# Binding the N-terminal helix of ADP-ribosylation factor-like protein 8B-A

A helix rich in leucines and aromatic rings poses a chemical problem: a binder must cover its greasy surface while accommodating the charged and polar groups nearby. The target, ADP-ribosylation factor-like protein 8B-A, presents such a helix at its N-terminus, and the binder is a two-helix miniprotein of 66 residues. All structures here are computed, so every effect on binding is a prediction rather than a measurement.

Target sequence: MLALINRLLDWFKSLFWKEEMELTLVGLQYSGKTTFVNVIASGQFSEDMIPTVGFNMRKVTKGNVTIKIWDIGGQPRFRSMWERYCRGVNAIVYMVDAADREKVEASRNELHNLLDKPQLQGIPVLVLGNKRDLPNALDEKQLIEKMNLAAIQDREICCYSISCKEKDNIDITLQWLIQHSKSRRS

Starting binder: SEEAIFRIFLRPLQLFLAMFRRRLRELERSGSDSAEARYERRRLRERIREAESFIREVREELERLQ

Each design makes its swaps in the incumbent, the best binder so far, and they carry forward only if that design replaces it.

## The hydrophobic face and its borders

Modeling Phe16 to Ile with Phe54 to Ser suggests poorer binding. In the incumbent, binder Phe16 lies against the target's Phe12, Leu15 and Phe16, while binder Phe54 covers the target's Leu4, Arg7, Leu8 and Trp11. The variant has no reliable pose, but removing both rings plausibly leaves this face poorly covered.

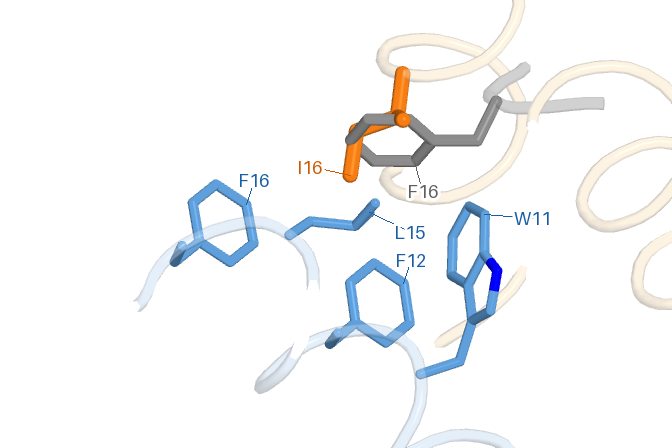
Phe16 to Ile, with the old side chain gray, the new one orange, and target Trp11, Phe12, Leu15 and Phe16 blue. These views use one predicted model apiece and draw its polar contacts as dashes; some don't hold up in repeat predictions, and the text doesn't count them.

If Leu13 to Lys and Arg42 to Tyr are made, the binder is predicted to bind far worse. Binder Leu13 nestles among the target's Leu8, Trp11 and Phe12, and binder Arg42 rests on target Gln175. Burying a lysine's charge is a likely cost, though the new contacts are uncertain and the swaps are not separated.

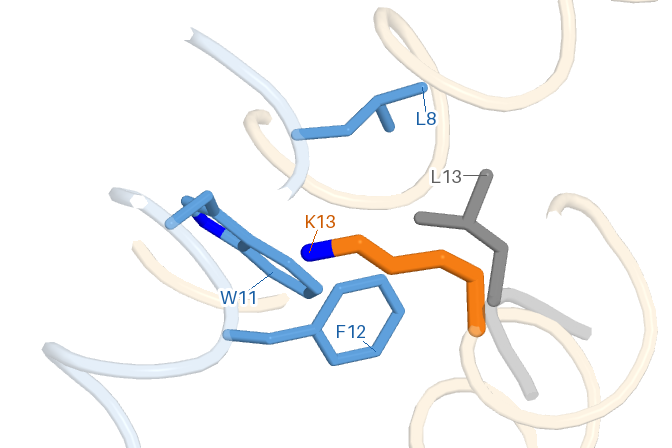
Leu13 to Lys, laid onto the incumbent's pose beside target Leu8, Trp11 and Phe12.

Following Tyr39 to Phe and Glu60 to Ala, the modeled complex is about equally stable. Without its hydroxyl, the ring still meets target Ile178 and also reaches target Lys62 and Leu174, to no evident benefit. Binder position 60 has no lasting contact in either form, and the incumbent stays.

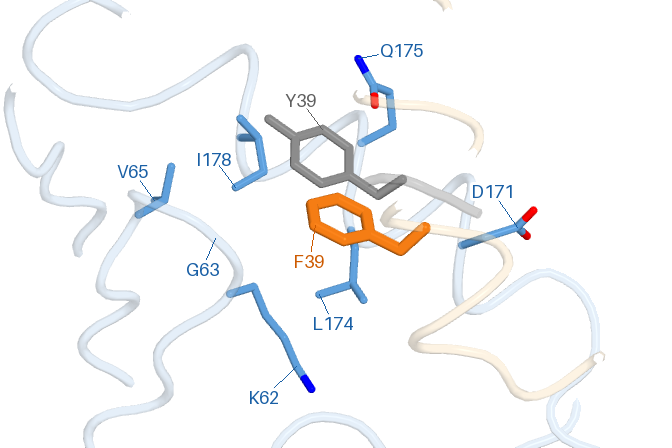
Tyr39 to Phe near target Lys62, Leu174 and Ile178.

The swaps Arg38 to His and Ala51 to Trp reduce predicted affinity. In the incumbent, binder Arg38 forms a salt bridge with target Asp171, and binder Ala51 sits against target Trp11. The variant cannot be placed with confidence, so a lost charge pair and crowding by the new indole are both possible causes.

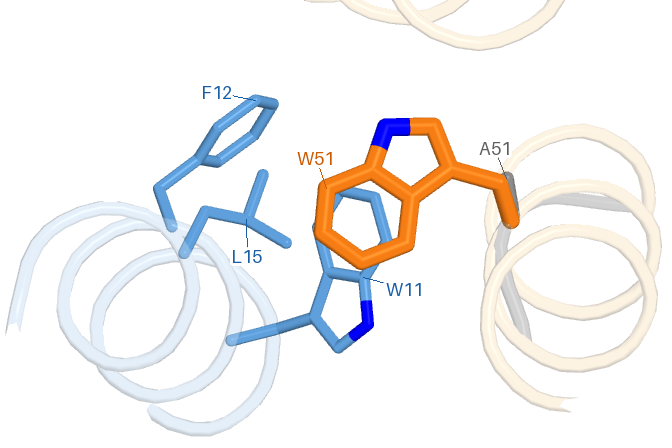
Ala51 to Trp, laid onto the incumbent's pose beside target Trp11, Phe12 and Leu15.

Modeling Tyr39 to Phe with Phe54 to Asp suggests weaker binding. No dependable pose emerges, but the first swap, beside target Ile178, is tolerated above. Suspicion therefore falls on the aspartate, which puts a charge where a ring covers the target's Leu4, Leu8 and Trp11.

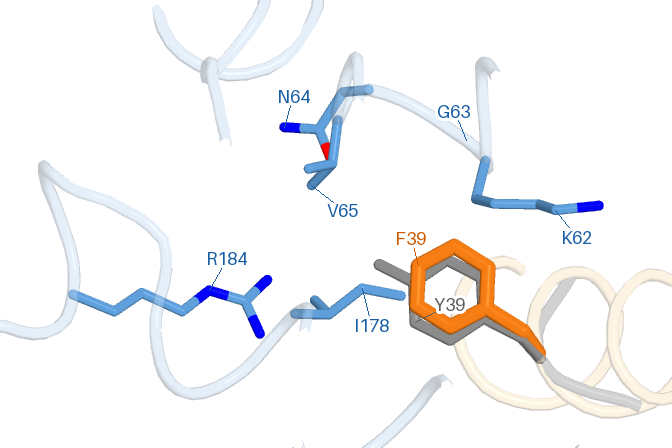
Tyr39 to Phe, laid onto the incumbent's pose near target Lys62, Val65 and Ile178.

If Leu13 to Arg and Glu57 to Asp are made, binding is expected to be far worse. A charge again replaces the leucine facing target Leu8, Trp11 and Phe12, and shortening binder Glu57 may strain its salt bridge with target Arg7. Both explanations are inferences, since the new arrangement is unresolved.

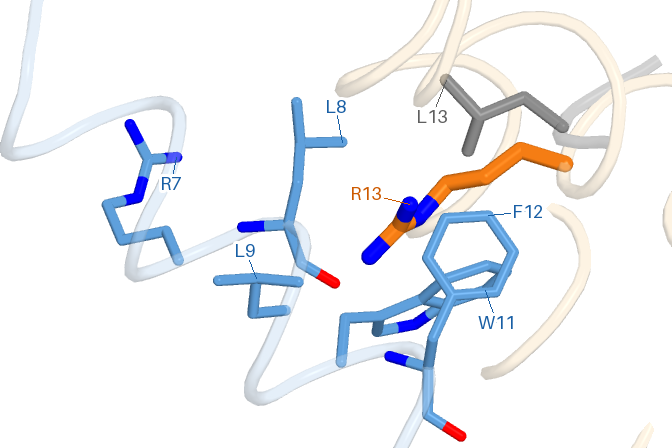
Leu13 to Arg, laid onto the incumbent's pose beside target Leu8, Trp11 and Phe12.

## Around the target's Trp11

Following Glu36 to Asp and Glu50 to Met, the computed complex is about as stable as before. The shorter acid keeps the salt bridge to target Lys62. Methionine still leans on target Trp11 but gives up glutamate's hydrogen bond to it, and binder Arg47 loses a hydrogen bond to target Ser14. These bonds appear dispensable here, and the incumbent stays.

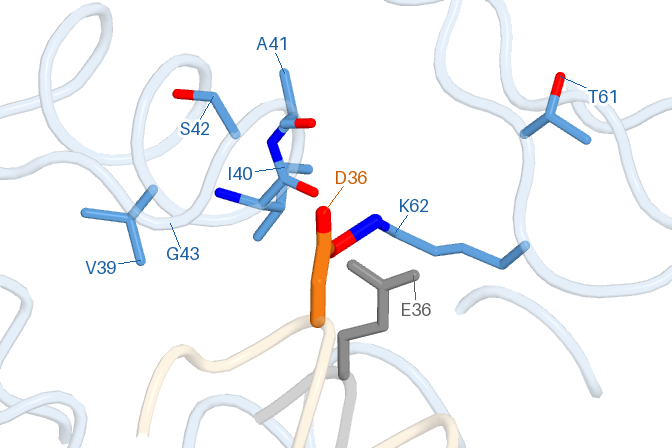
Glu36 to Asp near target Thr61 and Lys62.

The swaps Tyr39 to Phe and Phe54 to Tyr are roughly neutral for predicted affinity. Binder Phe39 makes no persistent contact this time, while binder Tyr54 covers the target's Leu4, Arg7, Leu8 and Trp11 just as phenylalanine does. Set beside the serine and aspartate designs, this suggests that position 54 needs a large ring. Neither swap is kept.

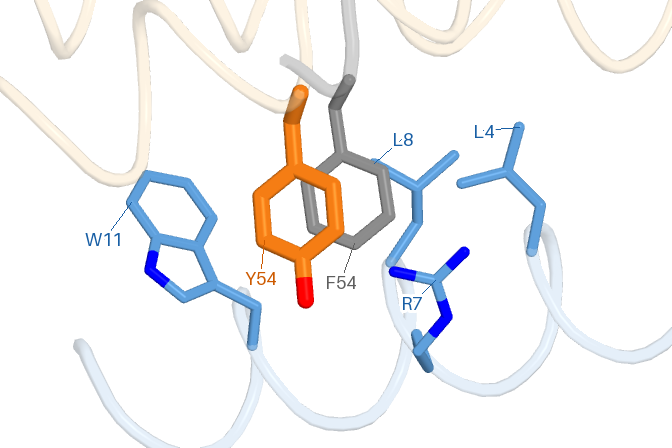
Phe54 to Tyr beside target Leu4, Arg7, Leu8 and Trp11.

Modeling Phe20 to Trp with Glu61 to Tyr suggests essentially unchanged binding. The larger ring at binder position 20 still meets target Trp11 and Leu15, and binder Tyr61 reaches target Met1, whereas the glutamate only grazes target Leu4. Meanwhile binder Arg47 loses a hydrogen bond to target Ser14, and binder Val58 leaves target Leu8. The starting binder remains the incumbent.

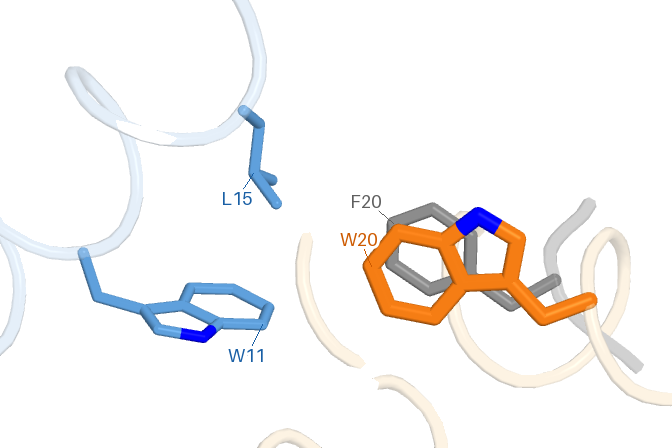
Phe20 to Trp beside target Trp11 and Leu15.

## Along the binder's first helix

If Glu2 to Ile and Pro12 to Met are made, the binder is predicted to bind better, and this design becomes the incumbent. Position 2 still touches target Met1, and position 12 target Phe12. The pose shifts, parting binder Ile5 from target Ile5 and binder Ala35 from target Ile170, so contacts alone do not explain the gain. Isoleucine may better suit a greasy neighbor, and removing proline may steady the helix.

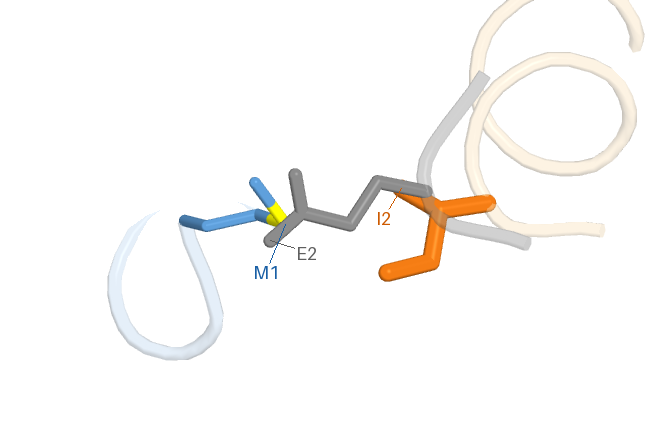
Glu2 to Ile beside target Met1, with the old binder laid onto the new pose.

Following Phe9 to Gln and Arg64 to Glu, the modeled complex is about equally stable. Glutamine keeps the ring's contacts with target Leu8 and Phe12, loses target Leu9, and hydrogen-bonds to the backbone of target Ile5. Binder position 64 stays clear of the target. The pose moves, restoring the contacts just lost and linking binder Arg38 to the backbone of target Lys167, while binder Val58 leaves target Leu8. Gains and losses may cancel, and the incumbent holds.

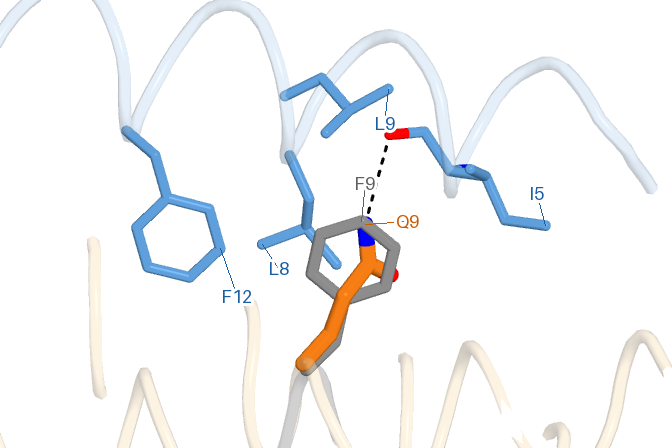
Phe9 to Gln beside target Ile5, Leu8, Leu9 and Phe12, with the old binder laid onto the new pose.

The swaps Phe9 to Arg and Phe16 to Leu lower predicted affinity. In the incumbent, both rings touch target Phe12, and binder Phe16 also covers target Leu15. With no trustworthy pose, the cost could come from a charge beside the target's Leu8 and Leu9, a smaller side chain at binder position 16, or both.

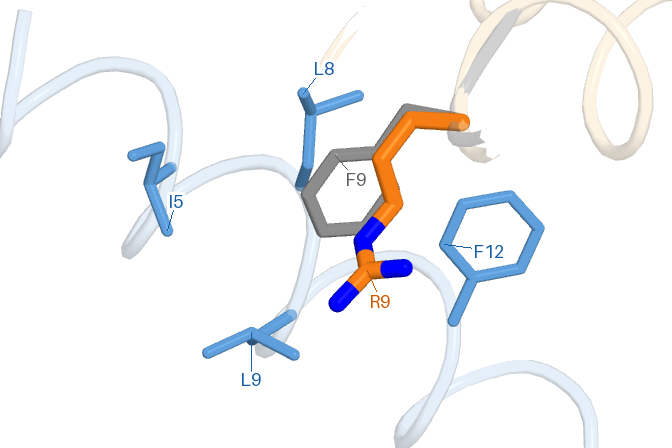
Phe9 to Arg, laid onto the incumbent's pose beside target Ile5, Leu8, Leu9 and Phe12.

Modeling Ile8 to Arg with Phe9 to Gln suggests far better binding, and both swaps carry forward. Binder Ile8 has no regular partner, but arginine forms a salt bridge with target Asp171, hydrogen-bonds to target Asn169 and lies against target Ile172. Binder Gln9 retains target Leu8 and Phe12 while also hydrogen-bonding to that aspartate.

In the shifted pose, binder Met12 reaches target Asp171 and Gln175, although binder Leu13 leaves target Phe12. The first helix now spans two separate stretches of the target. Since the earlier Gln9 design is neutral, arginine probably matters, but the two swaps may work together.

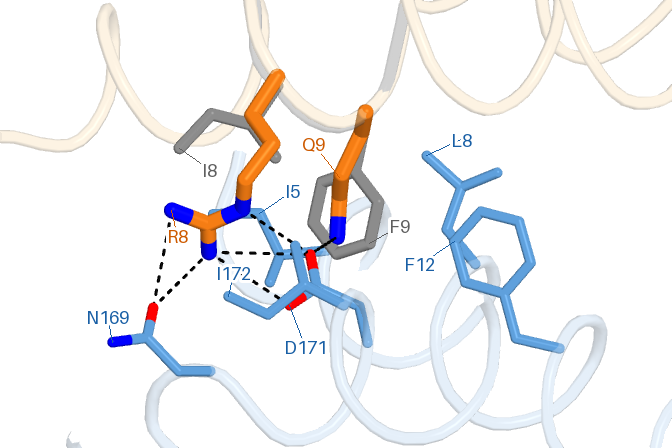
Ile8 to Arg and Phe9 to Gln among target Leu8, Phe12, Asn169, Asp171 and Ile172, with the old binder laid onto the new pose.

## Between the target's Trp11 and Gln175

If Arg8 to Ser and Glu50 to Trp are made, binding is expected to be far worse. Serine keeps none of arginine's contacts, and as the pose shifts, binder Gln9 and Met12 also let go of target Asp171. Binder Trp50 touches target Trp11 without a hydrogen bond. The Met50 design tolerates that same loss, which points toward position 8, though tryptophan's bulk may contribute.

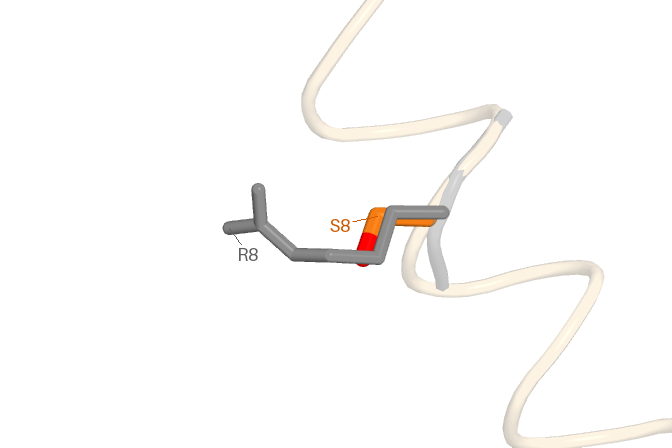
Arg8 to Ser, with the old binder laid onto the new pose and no target residue near enough to draw.

Following Ala51 to Met and Leu65 to Trp, the computed complex is far less stable. The two positions keep their respective partners, target Trp11 and Met1, but binder Phe20 loses target Trp11 and binder Gln9 loses its hydrogen bond to target Asp171. As in the Trp51 design, extra bulk may disturb a close fit, although neither design isolates position 51.

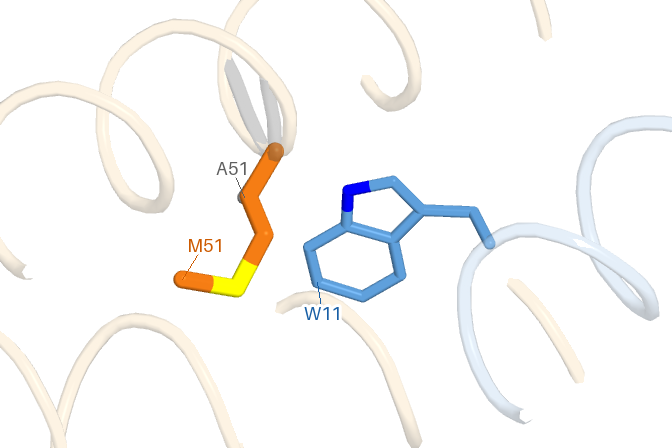
Ala51 to Met beside target Trp11, with the old binder laid onto the new pose.

The swaps Phe16 to His and Glu61 to Gln sharply reduce predicted affinity. In this incumbent, binder Phe16 bridges the target's Phe12 and Leu15 to its Gln175 and Ile178. Histidine holds only the first pair, the pose shifts, and binder Arg8 loses its whole network, even as binder Arg38 pairs with target Asp171. Binder position 61 only brushes the target either way, so the smaller, more polar ring is the likelier cause.

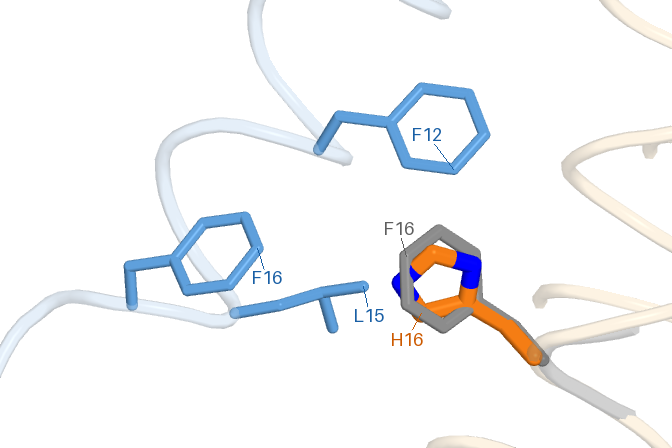
Phe16 to His beside target Phe12, Leu15 and Phe16, with the old binder laid onto the new pose.

Modeling Leu15 to Gln with Arg23 to Glu suggests better binding, and both swaps are kept. Binder Leu15 scarcely reaches target Gln175, whereas glutamine hydrogen-bonds to it, a plausible source of the gain. Binder position 23 has no stable contact before or after, though its charge reversal could act at a distance.

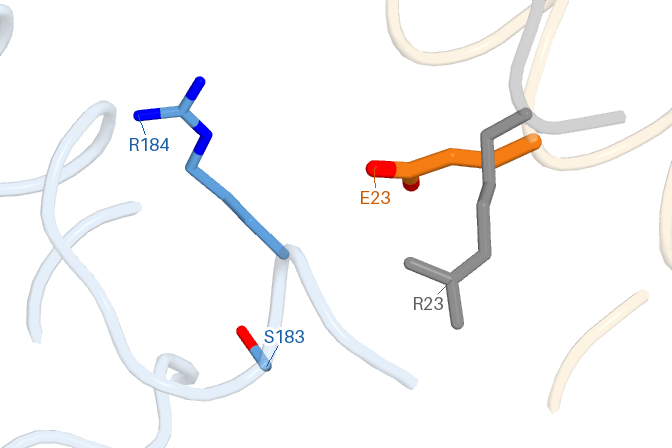
Arg23 to Glu near target Ser183 and Arg184.

## The whole interface

The best design overall carries Glu2 to Ile, Ile8 to Arg, Phe9 to Gln, Pro12 to Met, Leu15 to Gln and Arg23 to Glu. Its interface is modeled with confidence, and it is predicted to bind far better than the starting binder.

Final binder: SIEAIFRRQLRMLQQFLAMFRRELRELERSGSDSAEARYERRRLRERIREAESFIREVREELERLQ

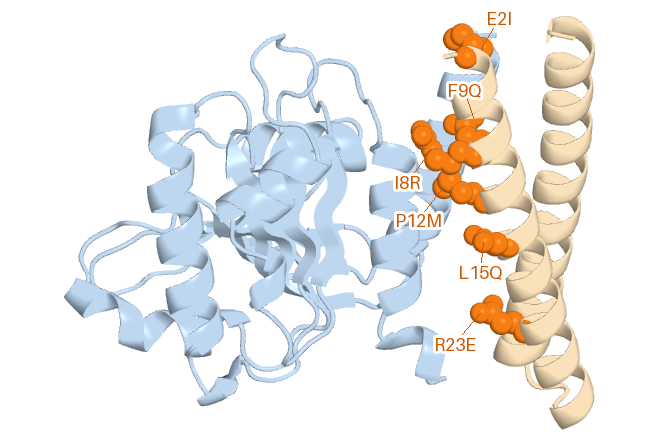
The final complex, with the target pale blue, the binder pale orange, and side chains that differ from the start as orange spheres.

The predictions favor a binder that covers the target's N-terminal helix with nonpolar side chains and offers polar partners to the target's stretch from Asn169 to Gln175. On the binder, the cover comes from leucine at 13, phenylalanine at 16, aromatic rings at 20 and 54, and a small residue at 51, supported by Ile2 and Met12. The polar side calls for a long cation at 8 and an amide at 9, both facing target Asp171, plus an amide at 15 facing target Gln175.

Because the swaps come in pairs, these preferences are inferences. With that caution, the predictions argue against a positive charge at binder position 13, smaller or more polar replacements at 16, loss of the ring at 54, bulk at 51, and shortening Arg8.